The target is a polyprotein from the Peronosporaceae, a family of oomycetes, and the sequence used here may be just one domain of it.

Target: MTPRLHEFKMDAGTAMAKHLNAFDELVVGIQKLGEPVDEARQLVVLLNSLPAEYELISSIIENAKDITLTEVKEKLLKECERL

Starting binder, a nanobody: DVQLVESGGGLVQAGGSLRLSCAASGFTFSDHAMYWGRQAPGKGREWVSGISADGKKTAYASSVKGRFTISRDNAKNTLYLQMNNLKPEDTALYYCVKLKSDPSSSSSLLGLLFYWGQGTQVTVSS

Computed backbone of the complex, before any changes:
């Protein structure tokens, strides 16, 4: 019997700032173990963690050239305010 | 087949201690970092702690740092979590977690995938 596979996901009703803090703790924790997590991988994990209402902004971010993780977090915080 | 089997949970009073174990099989345990996660009632899953493959590096979520200690015994393929000074907010189903080393995907969007065991229940009464 295979153990269950799960992705890091945003909880329903959670504030974006709280979700971003949980993401940062996960990434820092992995990096402290000596496991590199480059910015491209961090971006994929963060965007995949978001619920359906962020699908449009996630698509825009995925197609953006040279966007930084810091800029992505800023855009997500602003989008949360609009929602 | 990756297998992760947690044990050692139970009911304990606030301030008490428990030691969780995870028996791992189906992969070369000593080649992989391992993690503990938990899920409190009505909440999503939360990472708790991680330990490097050789056991020399550890990391903790801020909510448990100083109270919980992760360790491993690579000869026994076993991961441990010593939990001290337990609080009611530590009540959760606790999971042994392995990061999937080769993320599988046929799509352009890849997330971090984790193998999670079935969990062991920890209940902390006040």
């Amino acid at each position: 019997m295979t153990p269950r596979l799960h992705e890091f996901k945003m909880d329903a009703g959670t504030a974006m700032a709280k979700h971003l803090n949980a993401f940062d703790e996960l990434v820092v924790g992995i990096q402290k173990l000596g496991e590199p997590v480059d910015e491209a991988r961090q971006l994929v994990v963060l965007l995949n963690s978001l619920p359906a209402e962020y699908e449009l902004i996630s698509s825009i971010i995925e197609n953006a050239k040279d966007i930084t993780l810091t800029e992505v977090k800023e855009k997500l915080l602003k989008e949360c305010e609009r929602l | 087949d990756v297998q992760l089997v947690e044990s050692g949970g139970g009911l304990v009073q606030a301030g008490g201690s428990l030691r969780l174990s995870c028996a791992a099989s189906g992969f070369t345990f000593s080649d992989h970092a391992m993690y503990w996660g938990r899920q409190a009632p009505g909440k999503g899953r939360e990472w708790v702690s991680g330990i490097s493959a050789d056991g020399k590096k550890t990391a903790y979520a801020s909510s448990v740092k100083g109270r919980f200690t992760i360790s491993r015994d690579n000869a026994k393929n076993t991961l441990y979590l010593q939990m001290n000074n337990l609080k009611p907010e530590d009540t959760a189903l606790y999971y042994c977690v392995k990061l999937k080393s080769d993320p599988s995907s046929s799509s352009s969007l890849l997330g971090l995938l984790f193998y999670w065991g079935q969990g062991t229940q920890v209940t902390v009464s006040s």

The site considered here spans the target's N-terminal stretch, including the Arg4 to Glu7 strand, helical residues from Glu25 to Leu33 and Arg41 to Asn48, and the loop between them. Numbering is sequential along each chain, without an antibody scheme.

All structures and binding effects come from computation rather than measurement. Each trial alters the reference, the best nanobody so far, and is compared with it.

What comes of proline in place of Ser52 in CDR2, with isoleucine in place of Tyr115 in CDR3?

Prediction: Computed binding goes down. Neither the starting nanobody nor this variant can be placed reliably on the target, so contacts offer no explanation.

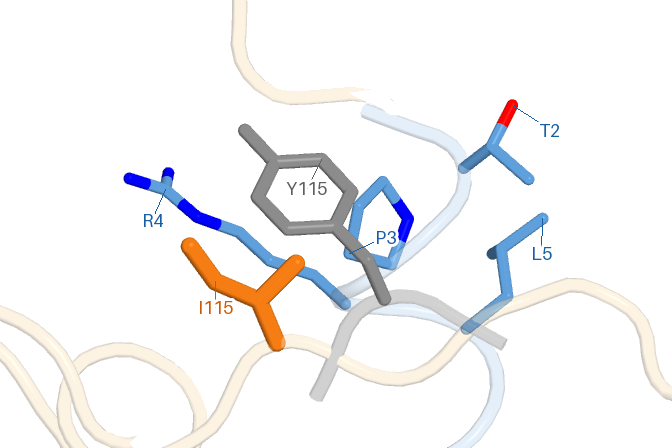
Isoleucine (orange, new) in place of Tyr115 (gray, old), near target residues Pro3, Arg4 and Leu5 (blue). These views use one predicted model apiece and draw its polar contacts as dashes; the text counts only contacts that most of the models share.

How does aspartate in place of Leu112, in CDR3, fare?

Prediction: The variant is expected to be a weaker binder. A hydrophobic side chain becomes charged, but with the pose uncertain before and after, no particular contact can be blamed.

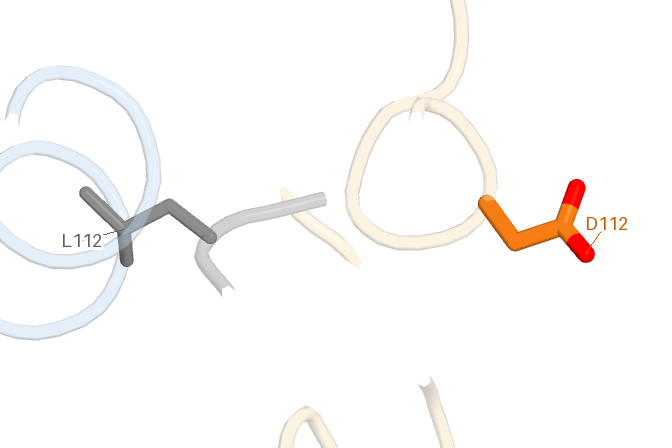
Aspartate in place of Leu112, overlaid on the new pose, with no target residue close enough to draw.

What about glutamine in place of Lys57 in CDR2, with phenylalanine in place of Leu113 in CDR3?

Prediction: The predicted effect is negative. The nanobody loses a positive charge and gains a ring, and its position on the target remains unresolved.

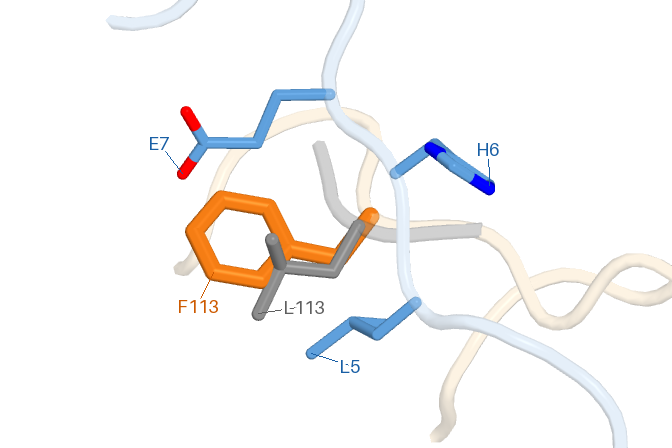
Phenylalanine in place of Leu113, near the target's Leu5, His6 and Glu7.

What happens with phenylalanine in place of Ser52 in CDR2 and asparagine in place of Leu109 in CDR3?

Prediction: This pair is predicted to impair binding. There is still no dependable interface to show why, and the starting design remains the reference.

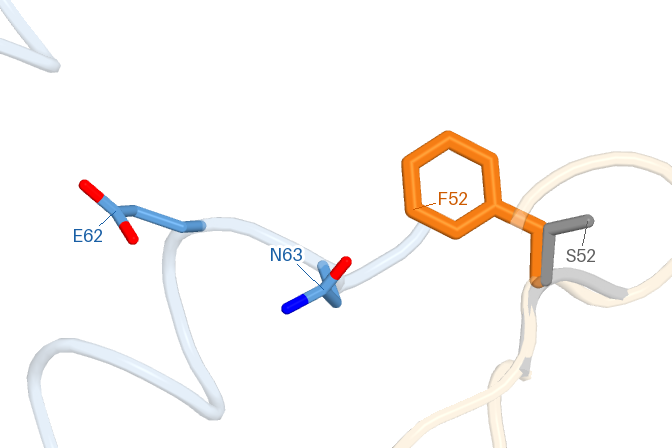
Phenylalanine in place of Ser52, overlaid on the new pose near the target's Glu62 and Asn63.

What follows from histidine in place of Tyr35 in CDR1, with tyrosine in place of Leu113 in CDR3?

Prediction: Computed binding goes up, and a credible pose appears. His35 lightly touches the target's Leu33 and Glu35, while Tyr113 brushes Leu5 and His6 on the target's strand. Both side chains combine a ring with a polar group, which may suit these mixed surfaces, but neither can take the credit alone. Both carry forward into the new reference.

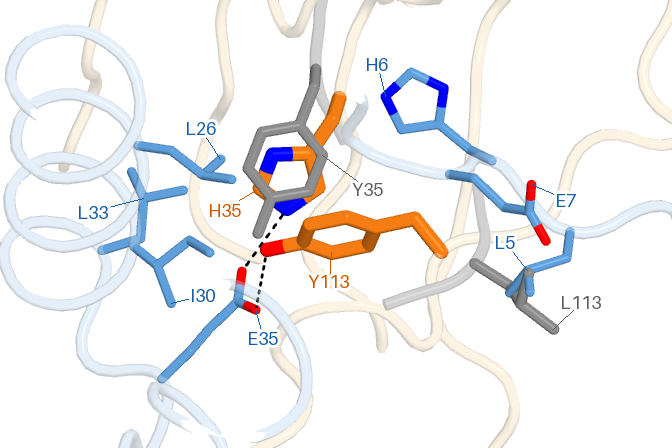
Tyrosine in place of Leu113 and histidine in place of Tyr35, with the target's Leu5, His6, Glu7, Leu33 and Glu35.

How does tyrosine in place of Ser106, in CDR3, affect binding?

Prediction: The predicted effect is negative. Ser106 has no lasting contact with the target, yet the pose becomes uncertain with tyrosine. The bulky ring may alter the loop's shape.

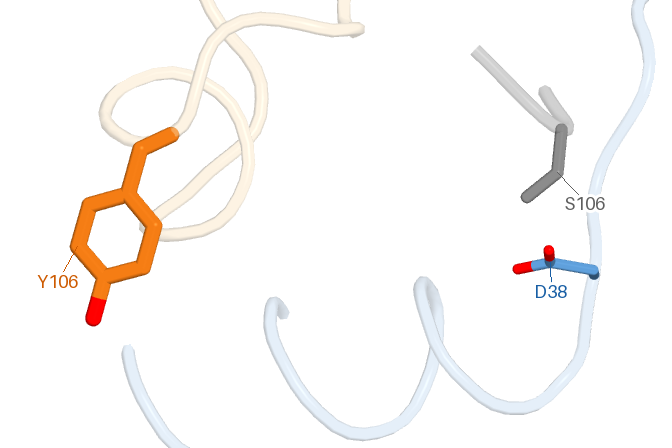
Tyrosine in place of Ser106, overlaid on the earlier pose near the target's Asp38.

What does glycine in place of Thr58, in CDR2, do?

Prediction: It is predicted to impair binding. Thr58 only grazes the target's Leu33, but without it the pose is unreliable. Glycine's flexibility may loosen this part of the nanobody.

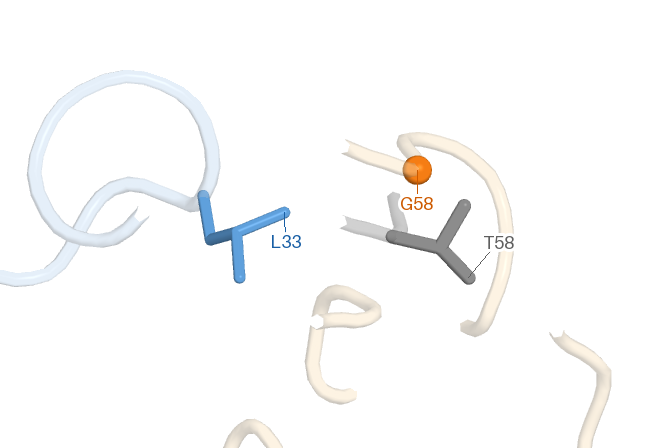
Glycine in place of Thr58, near the target's Leu33.

What is the effect of leucine in place of Ala59 in CDR2, with isoleucine in place of Ser108 in CDR3?

Prediction: Computed binding goes down sharply, and no clear pose survives. Ala59 rests against the target's Gly29 and Lys32, whereas Ser108 has no steady partner. A helix face at a glycine allows a close approach that leucine could obstruct, though either substitution may be responsible.

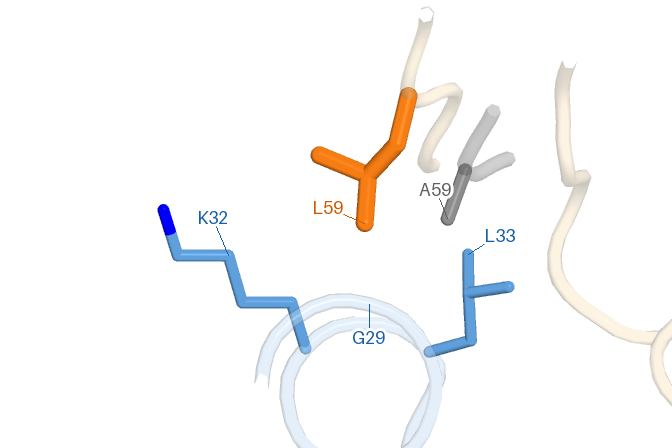
Leucine in place of Ala59, beside the target's Gly29, Lys32 and Leu33.

What about tyrosine in place of His35 in CDR1, with leucine in place of Ser108 in CDR3?

Prediction: A weaker binder is expected. The pose turns uncertain, along with the light contact His35 makes with the target's Leu33 and Glu35. Tyr113 is still present, which hints that His35 matters, but the leucine clouds that reading.

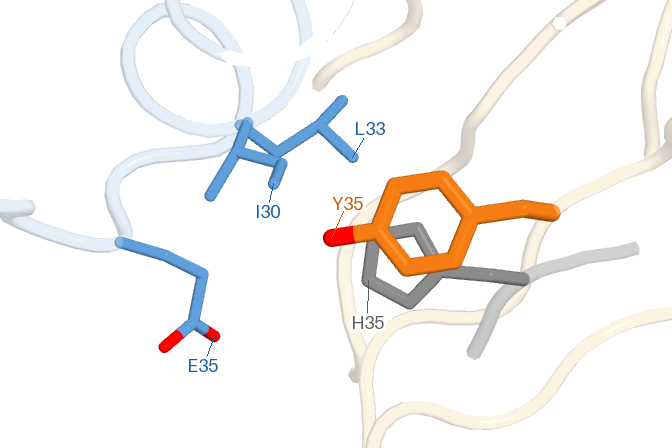
Tyrosine in place of His35, near the target's Ile30, Leu33 and Glu35.

How does CDR3 respond to tryptophan in place of Leu110 and proline in place of Tyr113?

Prediction: The predicted effect is strongly negative, with no trustworthy pose. In the reference, Leu110 skims the target's Arg41, and Tyr113 its Leu5 and His6. Tryptophan may crowd the helix, while proline restricts the backbone and could hinder its fit along the strand.

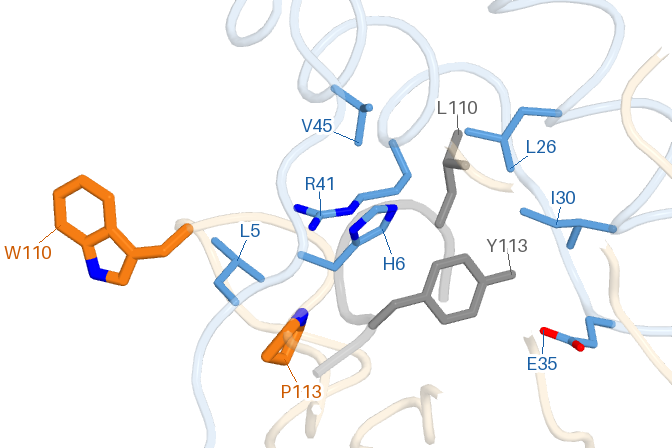
Tryptophan in place of Leu110 and proline in place of Tyr113, overlaid on the earlier pose near the target's Leu5, His6 and Arg41.

What comes of valine in place of Gly50 in CDR2, with tryptophan in place of Phe114 in CDR3?

Prediction: Computed binding goes down. Gly50 makes slight contact with the target's Leu33, and Phe114 with its Arg4, Leu5 and His6. Both positions gain bulk and the pose becomes doubtful, so space may be short at either.

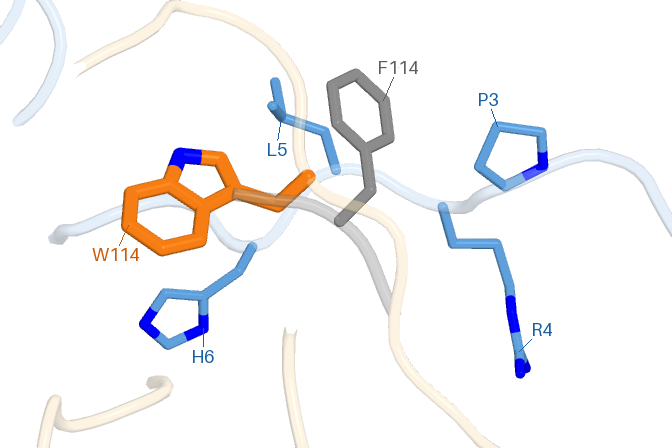
Tryptophan in place of Phe114, overlaid on the earlier pose near the target's Arg4, Leu5 and His6.

And tyrosine in place of Gly50, again with tryptophan in place of Phe114?

Prediction: This is expected to be a much weaker binder, also without a settled pose. It differs from the previous trial only at position 50, suggesting that tyrosine fits even less well than valine near the target's Leu33.

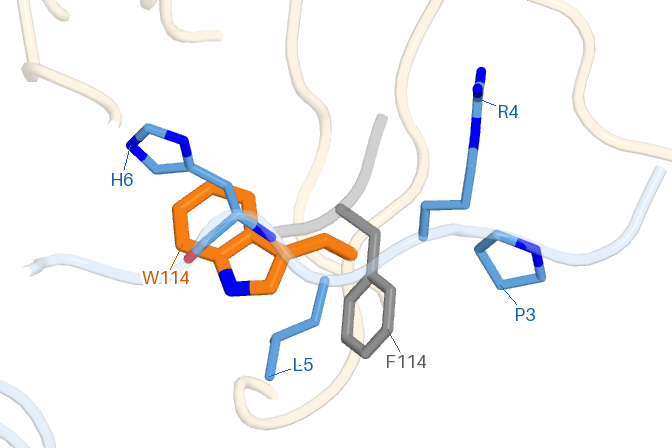
Tryptophan in place of Phe114 in this variant, overlaid on the earlier pose beside the target's Pro3 to His6.

What happens with serine in place of Gly50 in CDR2 and valine in place of Ser108 in CDR3?

Prediction: The pair is predicted to impair binding severely, and the pose is unresolved. Serine is small, so bulk near the target's Leu33 cannot readily explain everything. Position 50 may need glycine's backbone freedom, or position 108, despite lacking a steady contact, may tolerate hydrophobic residues poorly.

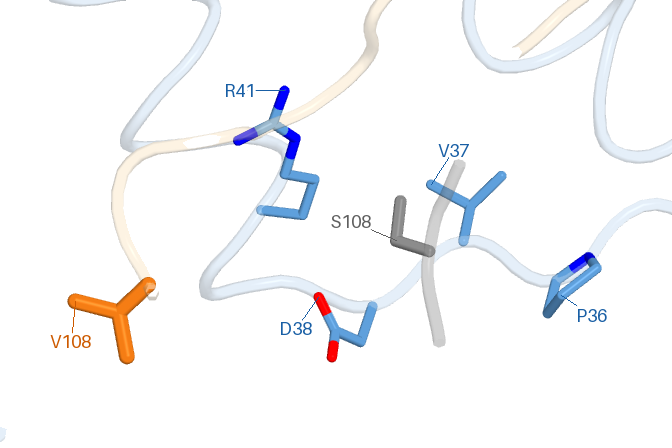
Valine in place of Ser108, overlaid on the earlier pose near the target's Val37, Asp38 and Arg41.

How do valine in place of Tyr113 and tyrosine in place of Phe114 fare in CDR3?

Prediction: The predicted effect is negative. The original rings lie loosely along the target's Arg4 to His6, and the variant has no dependable pose. Losing the first ring or adding a hydroxyl to the second could spoil that fit.

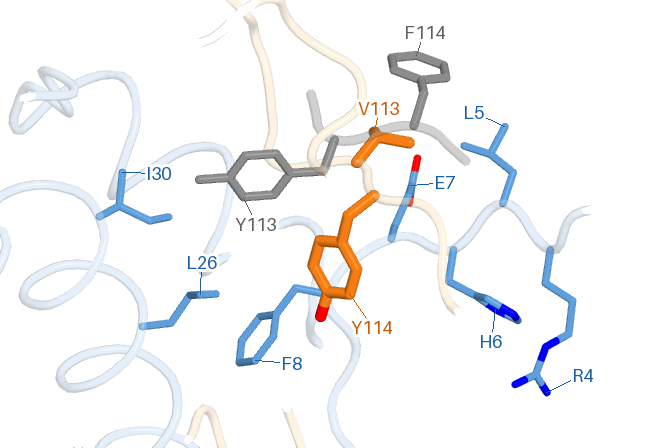
Tyrosine in place of Phe114 and valine in place of Tyr113, with the target's Arg4 to Phe8, Leu26 and Ile30.

What about serine in place of Gly50 in CDR2, with phenylalanine in place of Tyr115 in CDR3?

Prediction: Computed binding goes down steeply, and the placement is again unclear. Tyr115 leans on the target's Leu5, and phenylalanine keeps the ring for such packing. Suspicion therefore falls on the serine near the target's Leu33, shared with another large drop but never tested alone.

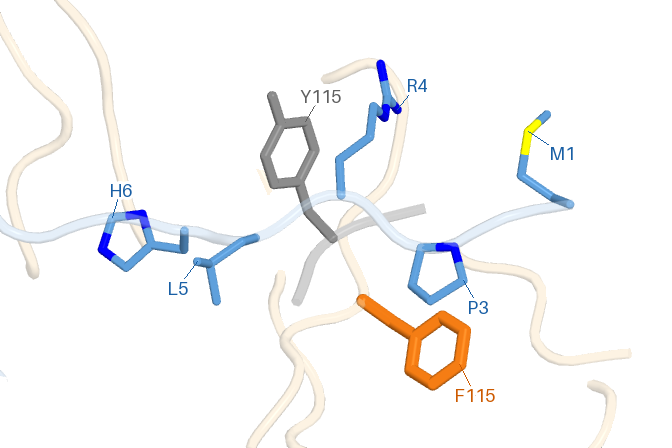
Phenylalanine in place of Tyr115, overlaid on the earlier pose near the target's Pro3, Arg4 and Leu5.

What does phenylalanine in place of Gly111, in CDR3, do?

Prediction: Computed binding is essentially unchanged. Glycine just reaches the target's Arg41 and Val45, whereas phenylalanine packs against both and against Leu26, Ile30, Val37 and Gln42. The ring suits this largely hydrophobic patch, but losing glycine's flexibility may offset the benefit. The substitution is not kept.

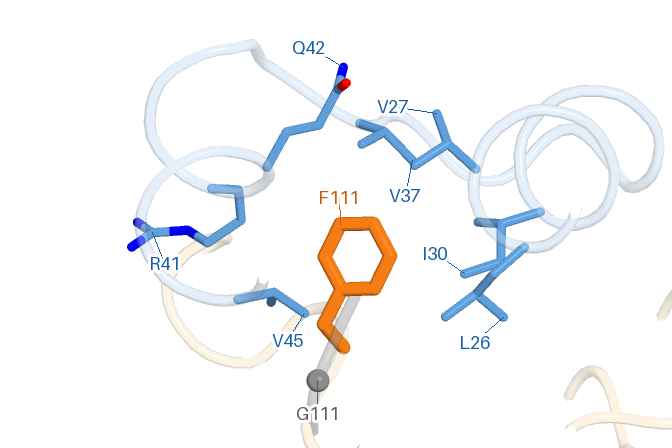
Phenylalanine in place of Gly111, among the target's Leu26, Ile30, Val37, Arg41, Gln42 and Val45.

What is the effect of serine in place of Leu110, in CDR3?

Prediction: It is predicted to improve binding greatly. Leucine's glancing contact with the target's Arg41 becomes a backbone hydrogen bond. Elsewhere, the nanobody's Lys100 settles against the target's Leu5, and its Pro103 against the target's Ile30 and Glu35. The smaller side chain probably lets the loop seat more closely. Ser110 joins His35 and Tyr113 in the new reference.

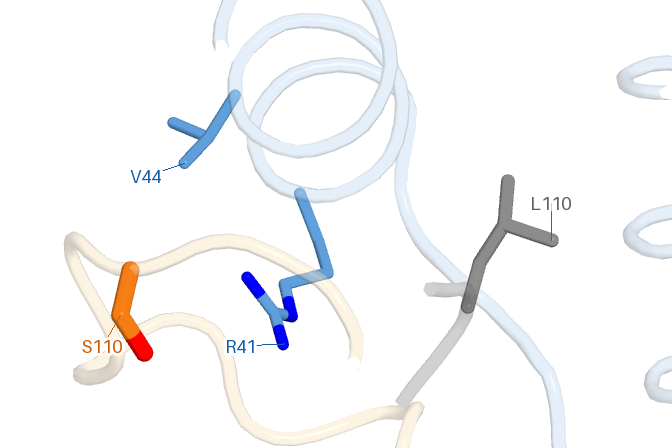
Serine in place of Leu110, overlaid on the new pose near the target's Arg41 and Val44.

What follows from isoleucine in place of Leu109 and aspartate in place of Phe114, both in CDR3?

Prediction: A far weaker binder is expected, with no reliable pose. Leu109 only brushes the target's Val44 and Asn48, but Phe114 now pairs its backbone with the target's His6 and packs against its Phe8 and Leu26. Putting a charge into that hydrophobic spot is the likelier cause, although it is not isolated.

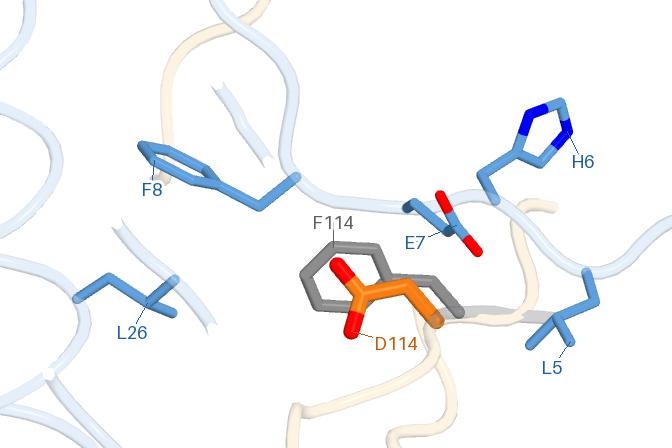
Aspartate in place of Phe114, near the target's His6, Phe8 and Leu26.

How does CDR3 respond to lysine in place of Leu99 and phenylalanine in place of Leu112?

Prediction: The predicted effect is strongly positive. Leu99 hardly reaches the target's Ile30, whereas lysine lays its long side chain against it and forms a salt bridge with the target's Glu35. Phe112 keeps leucine's backbone hydrogen bond with the target's Phe8, and its packing shifts from the target's Leu26 and Val45 to Ile30, Val37, Arg41 and Val45.

The nanobody's Asp102 also gains a salt bridge with the target's Arg41, and Leu109 packs against that arginine, while the recent contacts of Lys100 and Pro103 disappear. Charge pairing and fuller hydrophobic packing may both contribute. Both substitutions are kept.

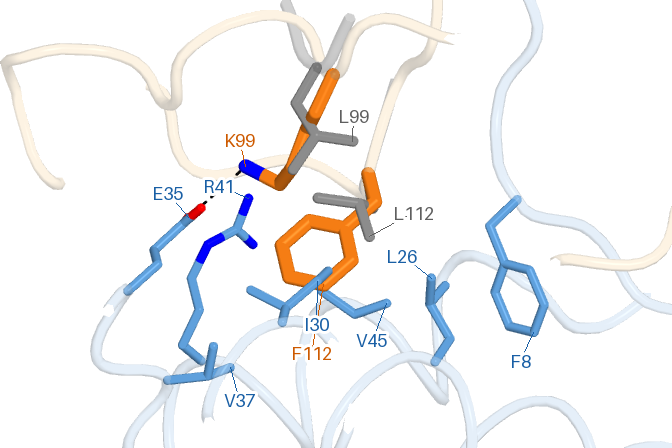
Phenylalanine in place of Leu112 and lysine in place of Leu99, with the target's Phe8, Ile30, Glu35, Val37, Arg41 and Val45.

Which design is best overall?

It carries His35, Lys99, Ser110, Phe112 and Tyr113. It has a confidently modelled interface and is expected to be a much stronger binder than the starting nanobody.

Final design: DVQLVESGGGLVQAGGSLRLSCAASGFTFSDHAMHWGRQAPGKGREWVSGISADGKKTAYASSVKGRFTISRDNAKNTLYLQMNNLKPEDTALYYCVKKKSDPSSSSSLSGFYFYWGQGTQVTVSS

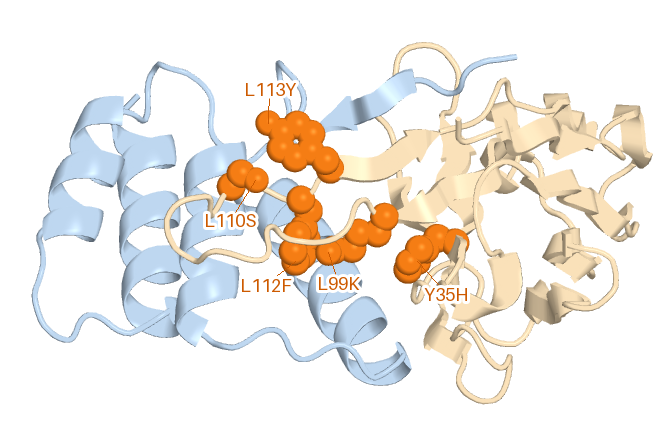
The final complex, with the target pale blue, the nanobody pale orange and the substituted side chains as orange spheres.

What does this target want from a binder?

The predictions favor an aromatic stretch running along the target's N-terminal strand. The nanobody's Phe112, Phe114 and Trp116 pair their backbones with the target's Phe8, His6 and Arg4, respectively. Phe112 covers the hydrophobic patch around the target's Ile30, Val37 and Val45, and Phe114 meets its Leu26. Tyr113 hydrogen bonds to the target's Glu7, and Tyr115 rests on its Pro3 and Leu5.

Around that core, they favor complementary charges: Lys99 for the target's Glu35 and Asp102 for its Arg41. Small residues at 110 and 111 make backbone hydrogen bonds to the same arginine. Along the target's Glu25 to Leu33 helix, the nanobody's Trp47, Lys57 and Ala59 supply packing and Ser62 supplies hydrogen bonding. His35 is worth keeping, though its contribution is not isolated.

The predictions discourage aspartate at 112, tyrosine at 106 and glycine at 58. Less certainly, because these come only in pairs, they discourage replacing Gly50 or Phe114, enlarging Ala59, and putting a hydrophobic residue at 108. Extra contact is not enough by itself, as phenylalanine at 111 leaves computed binding about where it stands.